# Interface mutations in a minibinder against an Aegilops tauschii protein

The target was the reverse transcriptase zinc-binding domain-containing protein of Aegilops tauschii subsp. strangulata.

Target sequence, possibly a single domain: MNAKFFLWLVSLDRCWSAERRARHGLPHDPHCKLCDQEFETMDHLLVQCVFSRITWHEILSWCRLPVPLPDANSSFFAWWSALLAASPASPRKGLNSLVALTAWSIWKHRNAALFDDLRPSTDALVHTIKEEARLWSRAGALGLAFIIPIT

Starting binder: MSEREERDEIIDEAIEIVEEMIEIIESEEEPSERILAELRFSLFFLQIVLADDDGDIPLRPEFLPKSIPRENTSELYRRLKELYERLEELRRRQ

The predicted pose of the binder on its target:
Amino acid sequence: MNAKFFLWLVSLDRCWSAERRARHGLPHDPHCKLCDQEFETMDHLLVQCVFSRITWHEILSWCRLPVPLPDANSSFFAWWSALLAASPASPRKGLNSLVALTAWSIWKHRNAALFDDLRPSTDALVHTIKEEARLWSRAGALGLAFIIPIT
Amino acid sequence: MSEREERDEIIDEAIEIVEEMIEIIESEEEPSERILAELRFSLFFLQIVLADDDGDIPLRPEFLPKSIPRENTSELYRRLKELYERLEELRRRQ
């Protein structure tokens, strides 16, 4: 994982903050739309939030990957980098793809909750991630295809 | 040039286009939070694909913002769609 990606994550967190919405005439609401408990930061959204940690648990368990789960103090970049470094070589490519897919799907779910009044649901999100993983596999993500369960 | 180098050049150009669109929208008197969220979502994924040394992460239609209707960004959006189509075609050849 490279420093350019980390710097981009920091910039993006700044841009999607609830405080930024308040400056543009929207009501100030700094709380994460997925858990309603903590201020939304990028690290909170992707790895620290209880909603997201449940999602990671379900997805990583689905692939039977014995990797460390993120906790309430995790950094997304640090956790992802540690995950890949600890992974055996054969599942590593697929693990990288799965983490990217899951992070992307969490973000999409957050946007739907924020802009489309979607009621957050870990069950619905996990279902969507599994379906998308199969689509990615058929689209040529062979590393991902290697690690996801055959159905 | 290698297919990996061609892929990376196309992604770099797409990133530049999305960054330019973000700057244009952010400079408006009342920037659309939805459009900015879609653009940042696209930028997030393009950066992940660029950083993916294994080339396993496919480009998905969700990379493209679903609603970029602004006149001041419509040409940039058209160029972005063309780059996405080139990336899809390149990936399918592998």
């Amino acid at each position: 994982m490279n420093a350019k990606f980390f710097l981009w994550l920091v910039s993006l967190d700044r841009c999607w903050s609830a405080e930024r919405r308040a400056r543009h005439g929207l009501p100030h609401d700094p709380h994460c739309k997925l858990c309603d408990q903590e201020f939304e930061t990028m690290d909170h959204l992707l790895v620290q939030c209880v909603f997201s940690r449940i999602t990671w648990h379900e997805i990583l368990s689905w692939c039977r990957l014995p990797v460390p789960l993120p906790d309430a103090n995790s950094s997304f970049f640090a956790w992802w980098s540690a995950l890949l470094a600890a992974s055996p070589a054969s599942p590593r490519k697929g693990l990288n793809s799965l983490v990217a897919l899951t992070a992307w799907s969490i973000w999409k779910h957050r946007n739907a909750a924020l802009f489309d009044d979607l009621r957050p649901s870990t069950d619905a999100l996990v279902h969507t991630i599994k379906e998308e993983a199969r689509l990615w596999s058929r689209a040529g993500a062979l590393g991902l295809a290697f690690i996801i369960p055959i159905t | 040039m290698s297919e990996r180098e061609e892929r990376d050049e196309i992604i770099d150009e797409a990133i530049e286009i999305v960054e330019e669109m973000i700057e244009i929208i952010e400079s408006e008197e009342e920037p659309s939070e939805r459009i900015l969220a879609e653009l940042r979502f696209s930028l997030f994924f393009l950066q992940i694909v660029l950083a993916d040394d294994d080339g396993d992460i496919p480009l998905r239609p969700e990379f493209l913002p679903k609603s970029i209707p602004r006149e001041n960004t419509s040409e940039l959006y058209r160029r972005l769609k063309e780059l996405y189509e080139r990336l899809e075609e390149l990936r399918r050849r592998q």

All structures and effects on binding were computed from predicted models of the complex, and none was measured.

## The binder's second helix

R40D replaced binder Arg40, which packed on target Cys15 and lay near the like charge of target Arg20. The variant was predicted to fall far short of its parent, the best design so far and here the starting binder. It could not be placed on the target with confidence. Removing an apparent charge repulsion did not help, perhaps because the site needed arginine's length or positive charge.

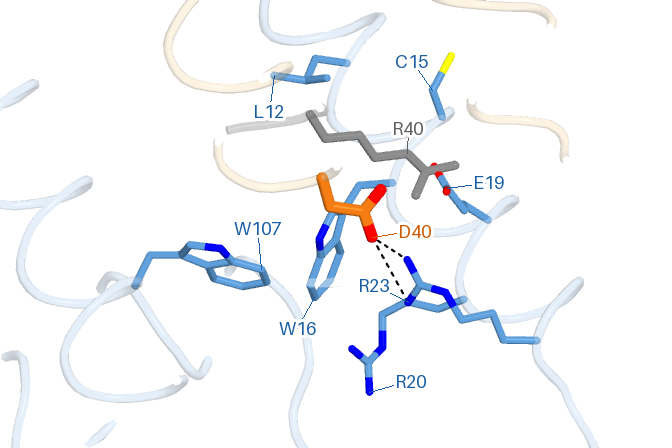
R40D near target Cys15, Glu19 and Arg20, with the old side chain gray, the new one orange and target residues blue. Throughout, dashed lines are the polar contacts of just the one model drawn; some don't hold up in repeat predictions, and the text doesn't count them.

L43F changed binder Leu43, which had no consistent contact with the target. The modelled complex seemed much more loosely bound, and no reliable binding arrangement emerged. A rigid ring may have been hard to accommodate beside target Trp8.

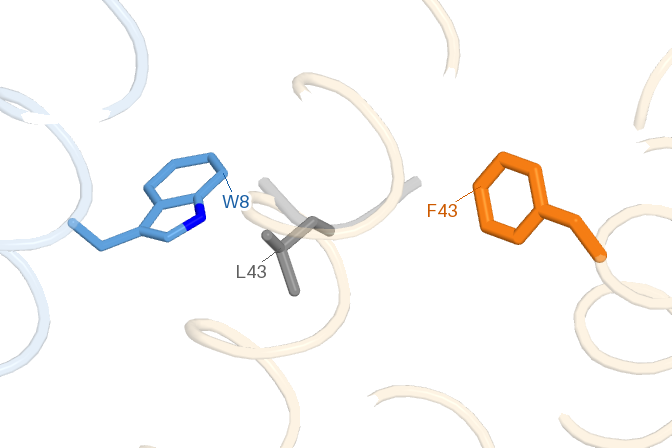
L43F beside target Trp8, with the variant laid onto the parent's pose.

R34E+A51K altered two binder sites. Arg34 packed on target Phe115, hydrogen-bonded to its backbone and formed a salt bridge with target Asp116, while Ala51 grazed target Asn2. The model suggested that the pair hindered recognition. Glu34 still touched Phe115 but lost the hydrogen bond and faced Asp116 with a like charge, and Lys51 packed on target Trp8. The charge reversal was a plausible cause, although it was not tested alone.

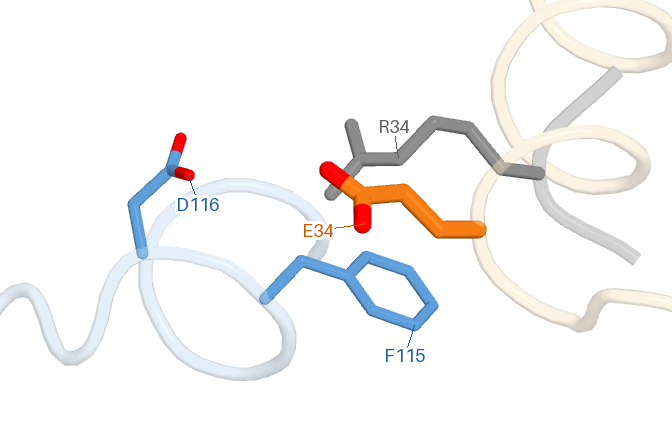
R34E with target Phe115 and Asp116.

R40S put a small, neutral residue in place of the binder arginine that lay against target Cys15. The predicted interaction was far weaker than the parent's. The binder adopted a different pose, in which Ser40 made no lasting contact. Since serine also fared badly, the acidic charge alone probably did not explain the R40D result.

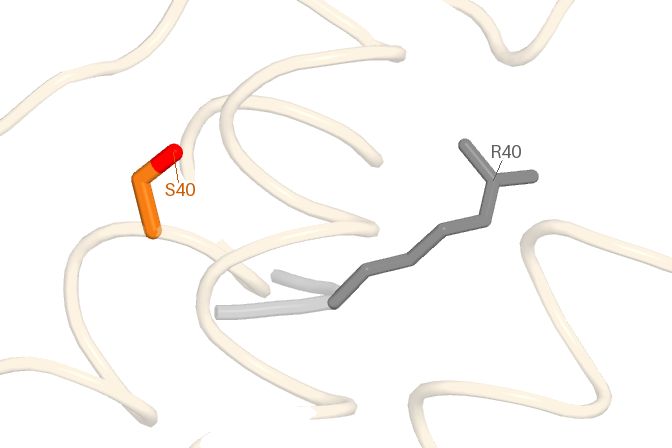
R40S, with the parent laid onto the new pose and no target residue close enough to draw.

A37I+A51S replaced the binder alanines that packed on target Phe115 and brushed target Asn2, respectively. This variant was predicted to underperform the parent. Ile37 touched target Asn111 and Phe115, and Ser51 touched target Phe5. However, binder Arg34 lost its hold on Phe115, and binder Phe44 left target Ala103. The branched isoleucine may have displaced the helix, but the two mutations were not separated.

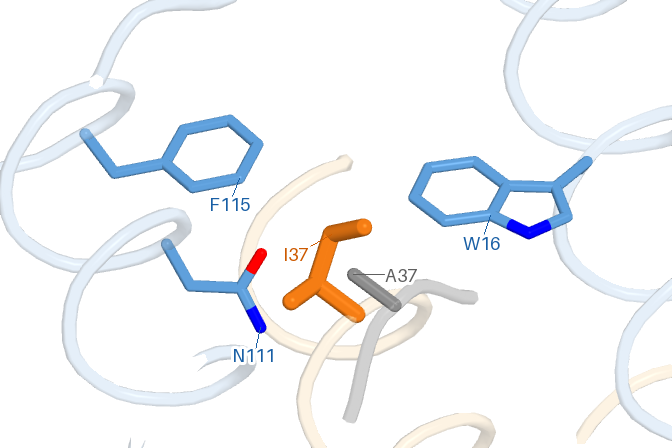
A37I among target Trp16, Asn111 and Phe115.

## The hydrophobic center and its rim

I48E introduced a charge where binder Ile48 packed on target Phe5, Trp80 and Ala100. The complex seemed more loosely bound in the prediction. Glu48 only grazed those residues, and binder Phe44 lost contact with target Leu12 and Trp107. A new salt bridge from binder Glu26 to target Arg14 evidently did not compensate. The nonpolar pocket probably suited a carboxylate poorly, since it offered little to replace the surrounding water.

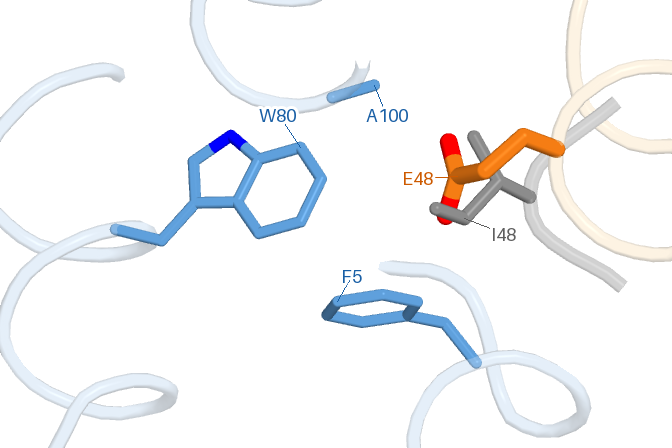
I48E with target Phe5, Trp80 and Ala100.

A37N+R40D changed the binder residues that rested on target Phe115 and Cys15. According to the model, the combination hindered recognition. The pose shifted, with Asn37 hydrogen-bonding to target Glu40 and Asp40 just reaching target Met42. Binder Phe44 and Glu62 lost their packing on target Ala103 and Trp104, respectively. The penalty was smaller than for R40D alone, possibly because the asparagine supported an alternative placement.

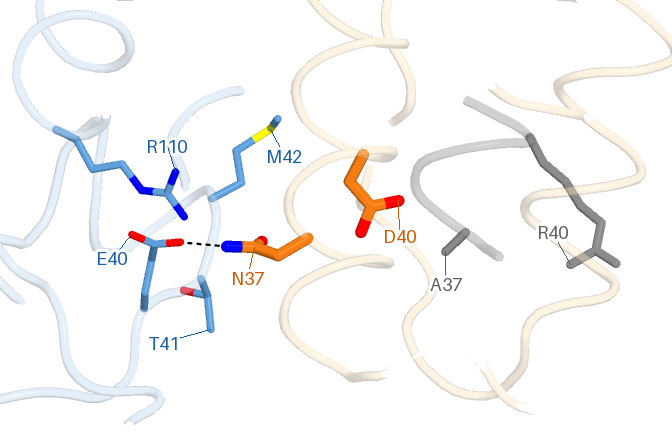
A37N+R40D near target Glu40, Thr41, Met42 and Arg110, with the parent laid onto the new pose.

F44Y added a hydroxyl to binder Phe44, which sat among target Trp8, Leu9, Leu12, Ala103, Trp104 and Trp107. The computed interaction was weaker than the parent's. Of these partners, Tyr44 kept only Leu12 and Trp107, and binder Ile48 lost target Ala100. The pocket probably had neither room nor a hydrogen-bonding partner for the hydroxyl.

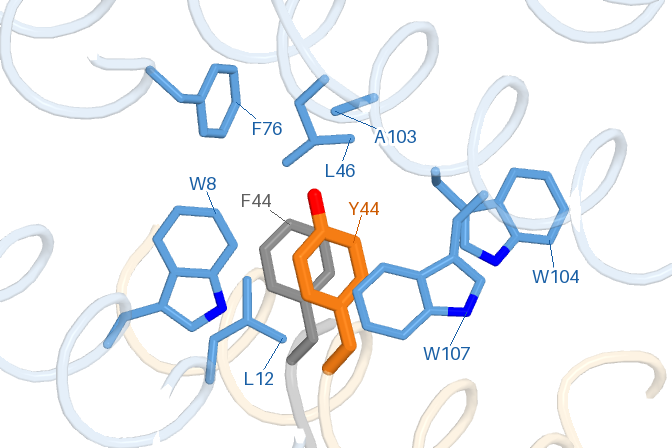
F44Y among target Trp8, Leu12, Ala103, Trp104 and Trp107.

F41R+F44R replaced both the binder's pocket-filling Phe44 and its Phe41, which packed on target Trp104, Trp107 and Lys108. The variant was predicted to bind far less well than the parent, and the model settled on no convincing pose. Two positive charges were likely incompatible with this largely nonpolar surface, though their individual effects were unknown.

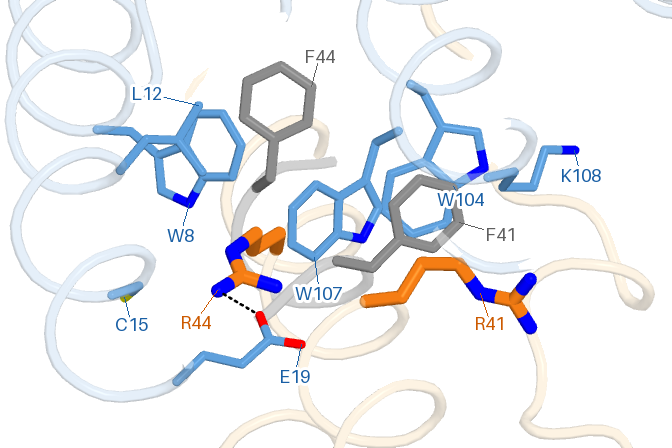
F41R+F44R with target Trp8, Leu12, Trp104, Trp107 and Lys108.

## The binder's loop and the helix flank

D54E lengthened binder Asp54, a loop residue packed on target Lys93. The modelled complex seemed about as tightly bound as before, and the parent was retained. Glu54 kept the lysine contact. Binder Phe63 gained packing on target Trp136, while binder Pro31, Arg40 and Phe41 lost contacts with target His24, Cys15 and Lys108, respectively. Either acidic side chain appeared acceptable beside the flexible lysine.

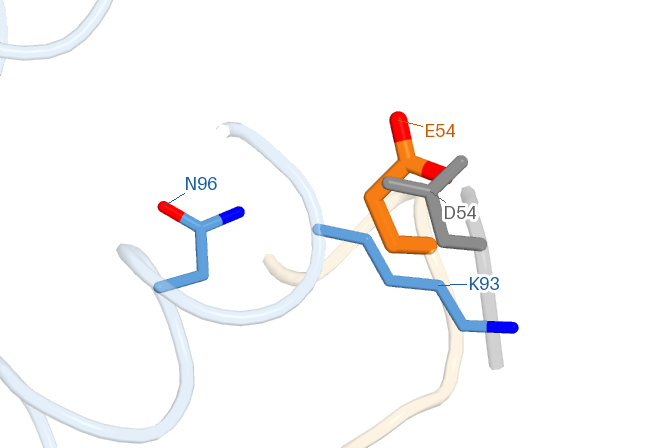
D54E with target Lys93 and Asn96.

A37F placed a ring where binder Ala37 met target Phe115. The model indicated that this hindered recognition. Phe37 reached target Trp107, Arg110, Leu114 and Phe115, but binder Arg34 lost its hydrogen bond to the Phe115 backbone. Binder Pro31 and Phe44 also left target His24 and Trp107, respectively. As with the isoleucine variant, added bulk seemed to gain local packing at the expense of neighboring contacts.

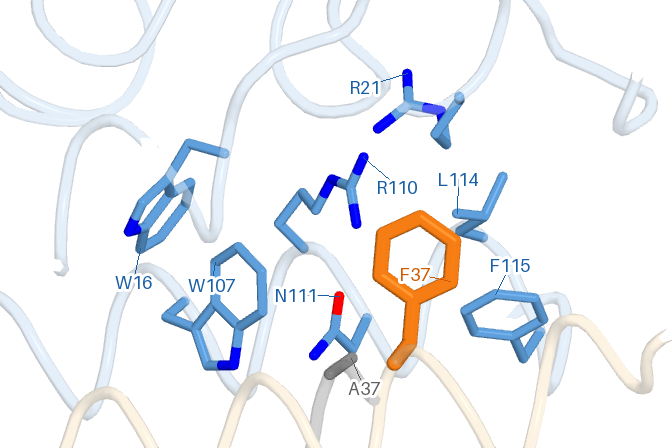
A37F among target Trp107, Arg110, Leu114 and Phe115.

L36G removed the side chain of binder Leu36, a helix residue with no regular partner on the target. The predicted interaction was stronger than the parent's, and this variant became the new parent. Gly36 made no consistent contact either. Binder Arg40 no longer lay close to target Arg20, and binder Ile48 lost its contact with target Ala100. Less charge repulsion may have helped, but the contacts did not clearly explain the gain, and glycine usually destabilizes helices.

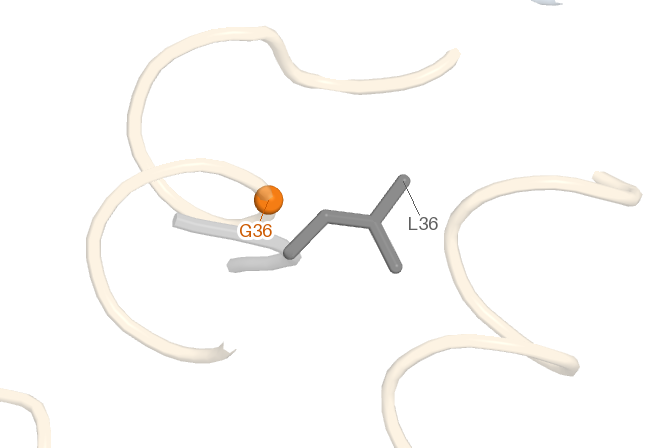
L36G, with no target residue close enough to draw.

D56I replaced binder Asp56, which hydrogen-bonded to target Ser97 and to the backbone of target Leu142, Gly143 and Leu144. It also packed on target Lys93, Ala141 and Gly143. The variant was predicted to underperform the parent by a wide margin, and its placement was uncertain. A carboxylate can accept hydrogen bonds from several backbone amides at once, whereas isoleucine accepts none, so the loop probably lost an anchor.

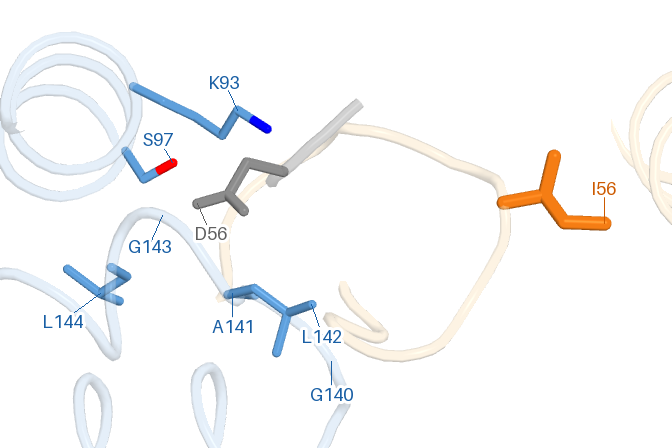
D56I near target Lys93, Ser97 and Gly140 to Leu144, with the variant laid onto the parent's pose.

## Around the target's tryptophans

F41V+R91M altered binder Phe41, which packed on target Trp104, Trp107 and Lys108, and binder Arg91, a third-helix residue hydrogen-bonded to the backbone of target Ala139. The predicted complex seemed more tightly bound, and both mutations were carried forward. Val41 touched only Trp107, and Met91 had no persistent contact. The backbone of binder Ala37 gained a hydrogen bond to target Asn111, and binder Pro58 packed on Ala139. The smaller valine may have let the helix settle closer, but neither mutation could be credited separately.

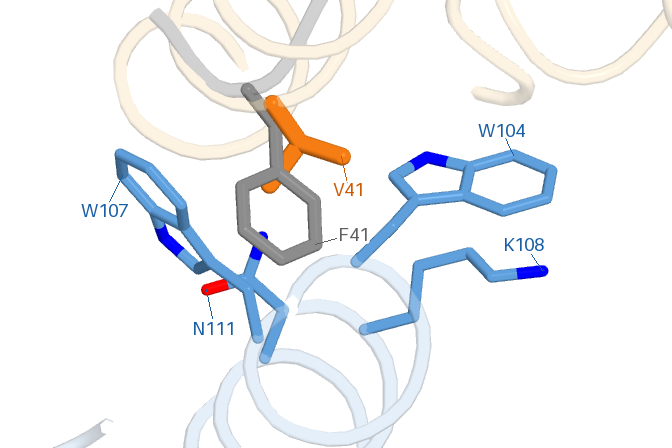
F41V with target Trp104, Trp107, Lys108 and Asn111.

L43Q made binder Leu43 polar, at a position that still lacked a stable target contact. The model suggested enhanced recognition, and the variant became the parent. Gln43 packed on target Trp8, and binder Phe63 gained target Trp104 and Trp136. Meanwhile, binder Pro58 left target Ala139, and binder Arg60 lost both Trp136 and its salt bridge with target Glu132. Unlike the phenylalanine tried earlier, a slender, flexible glutamine could plausibly lie against Trp8 while keeping its amide in water.

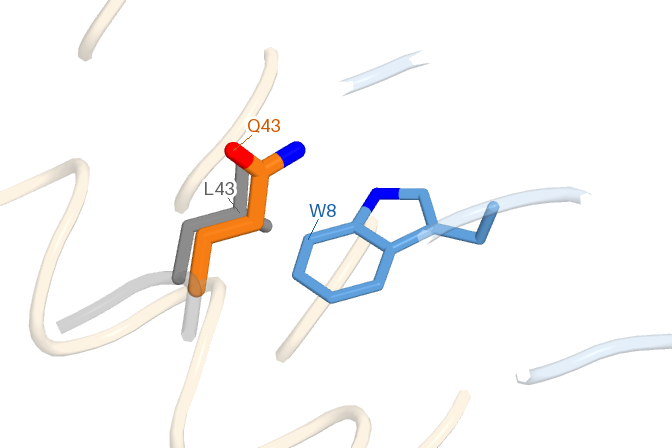
L43Q beside target Trp8.

I48V shortened binder Ile48, which in this parent packed on target Phe5, Trp80 and Ala100. The interaction was computed to be weaker than the parent's. Val48 reached only Phe5. Among other rearrangements, binder Phe44 exchanged target Leu46 for Trp104, and binder Arg60 regained its salt bridge with target Glu132. Valine was nonpolar but apparently one carbon too short to fill the pocket.

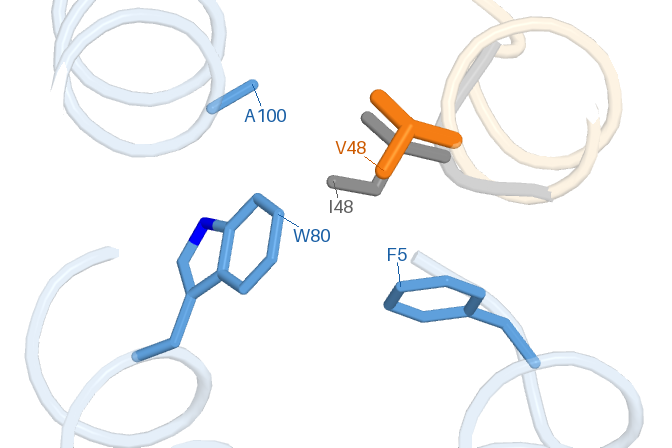
I48V with target Phe5, Trp80 and Ala100.

R34F+Q47F replaced binder Arg34, which engaged target Phe115 and Asp116, and binder Gln47, which packed on target Phe5 and Trp8. The variant was expected to bind far more weakly than the parent, and no dependable pose was found. Phenylalanine could supply neither of the arginine's polar bonds and may have crowded position 47. Either change could have been responsible.

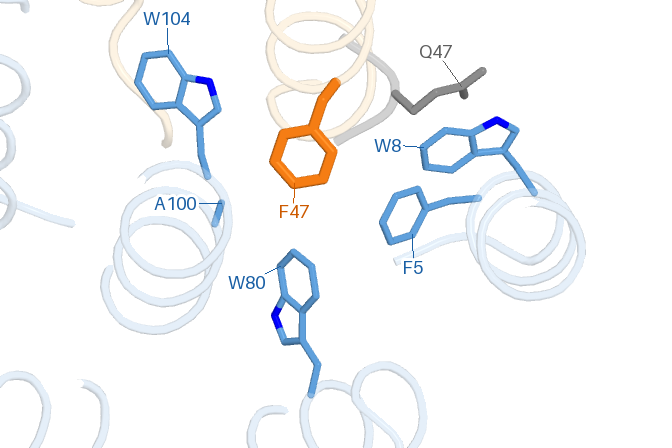
Q47F near target Phe5, Trp8 and Trp80, with the variant laid onto the parent's pose.

I48A+F63P changed binder Ile48, seated against target Phe5, Trp80 and Ala100, and binder Phe63, which packed on target Trp104 and Trp136. The modelled complex seemed more loosely bound. Ala48 made only glancing contact with Phe5 and Ala100, Pro63 kept only Trp104, and binder Phe44 again traded target Leu46 for Trp104. Reduced nonpolar packing at both sites was a likely explanation, consistent with I48V.

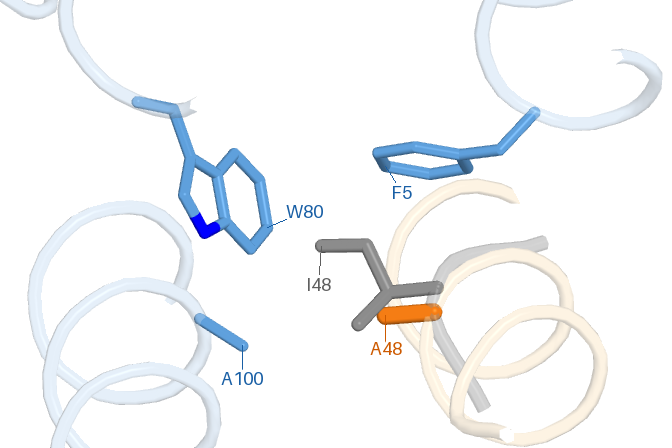
I48A with target Phe5, Trp80 and Ala100.

## The complete interface

The best design carried L36G+F41V+L43Q+R91M. It had a confidently modelled interface and was predicted to bind far better than the starting binder.

Final binder: MSEREERDEIIDEAIEIVEEMIEIIESEEEPSERIGAELRVSQFFLQIVLADDDGDIPLRPEFLPKSIPRENTSELYRRLKELYERLEELMRRQ

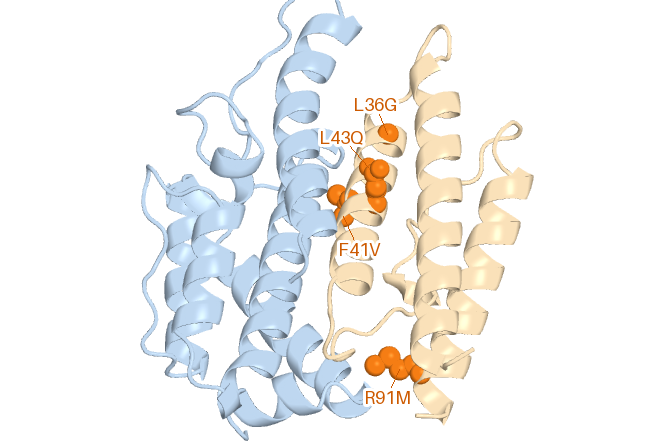
The final complex, with the target pale blue, the binder pale orange and side chains that differ from the start as orange spheres.

The predictions favored a closely fitted nonpolar center. Binder Phe44 filled a pocket lined by target Trp8, Leu9, Leu46, Phe76, Ala103 and Trp107, and binder Ile48 bridged target Phe5, Trp80 and Ala100. Binder Phe45 and Phe63 covered target Trp104 and Trp136, although neither was mutated alone.

Polar anchors flanked this center. The models favored aspartate at binder position 56, bonded to target Ser97 and the backbone of Leu142 to Leu144. They also favored arginine at binder position 40, whose final salt bridge with target Glu19 offered a possible reason why aspartate and serine fared poorly. Binder Arg34 suited target Phe115 and Asp116, though the evidence came only from double mutants.

Along the binder's helix, the predictions preferred glycine at 36, alanine at 37 and glutamine at 43, with valine at 41 supported only alongside Met91. Position 54 accepted either acidic residue. The models disfavored added bulk at 37, a phenylalanine ring at 43, a hydroxyl at 44, a shorter or charged side chain at 48, and loss of the polar anchors.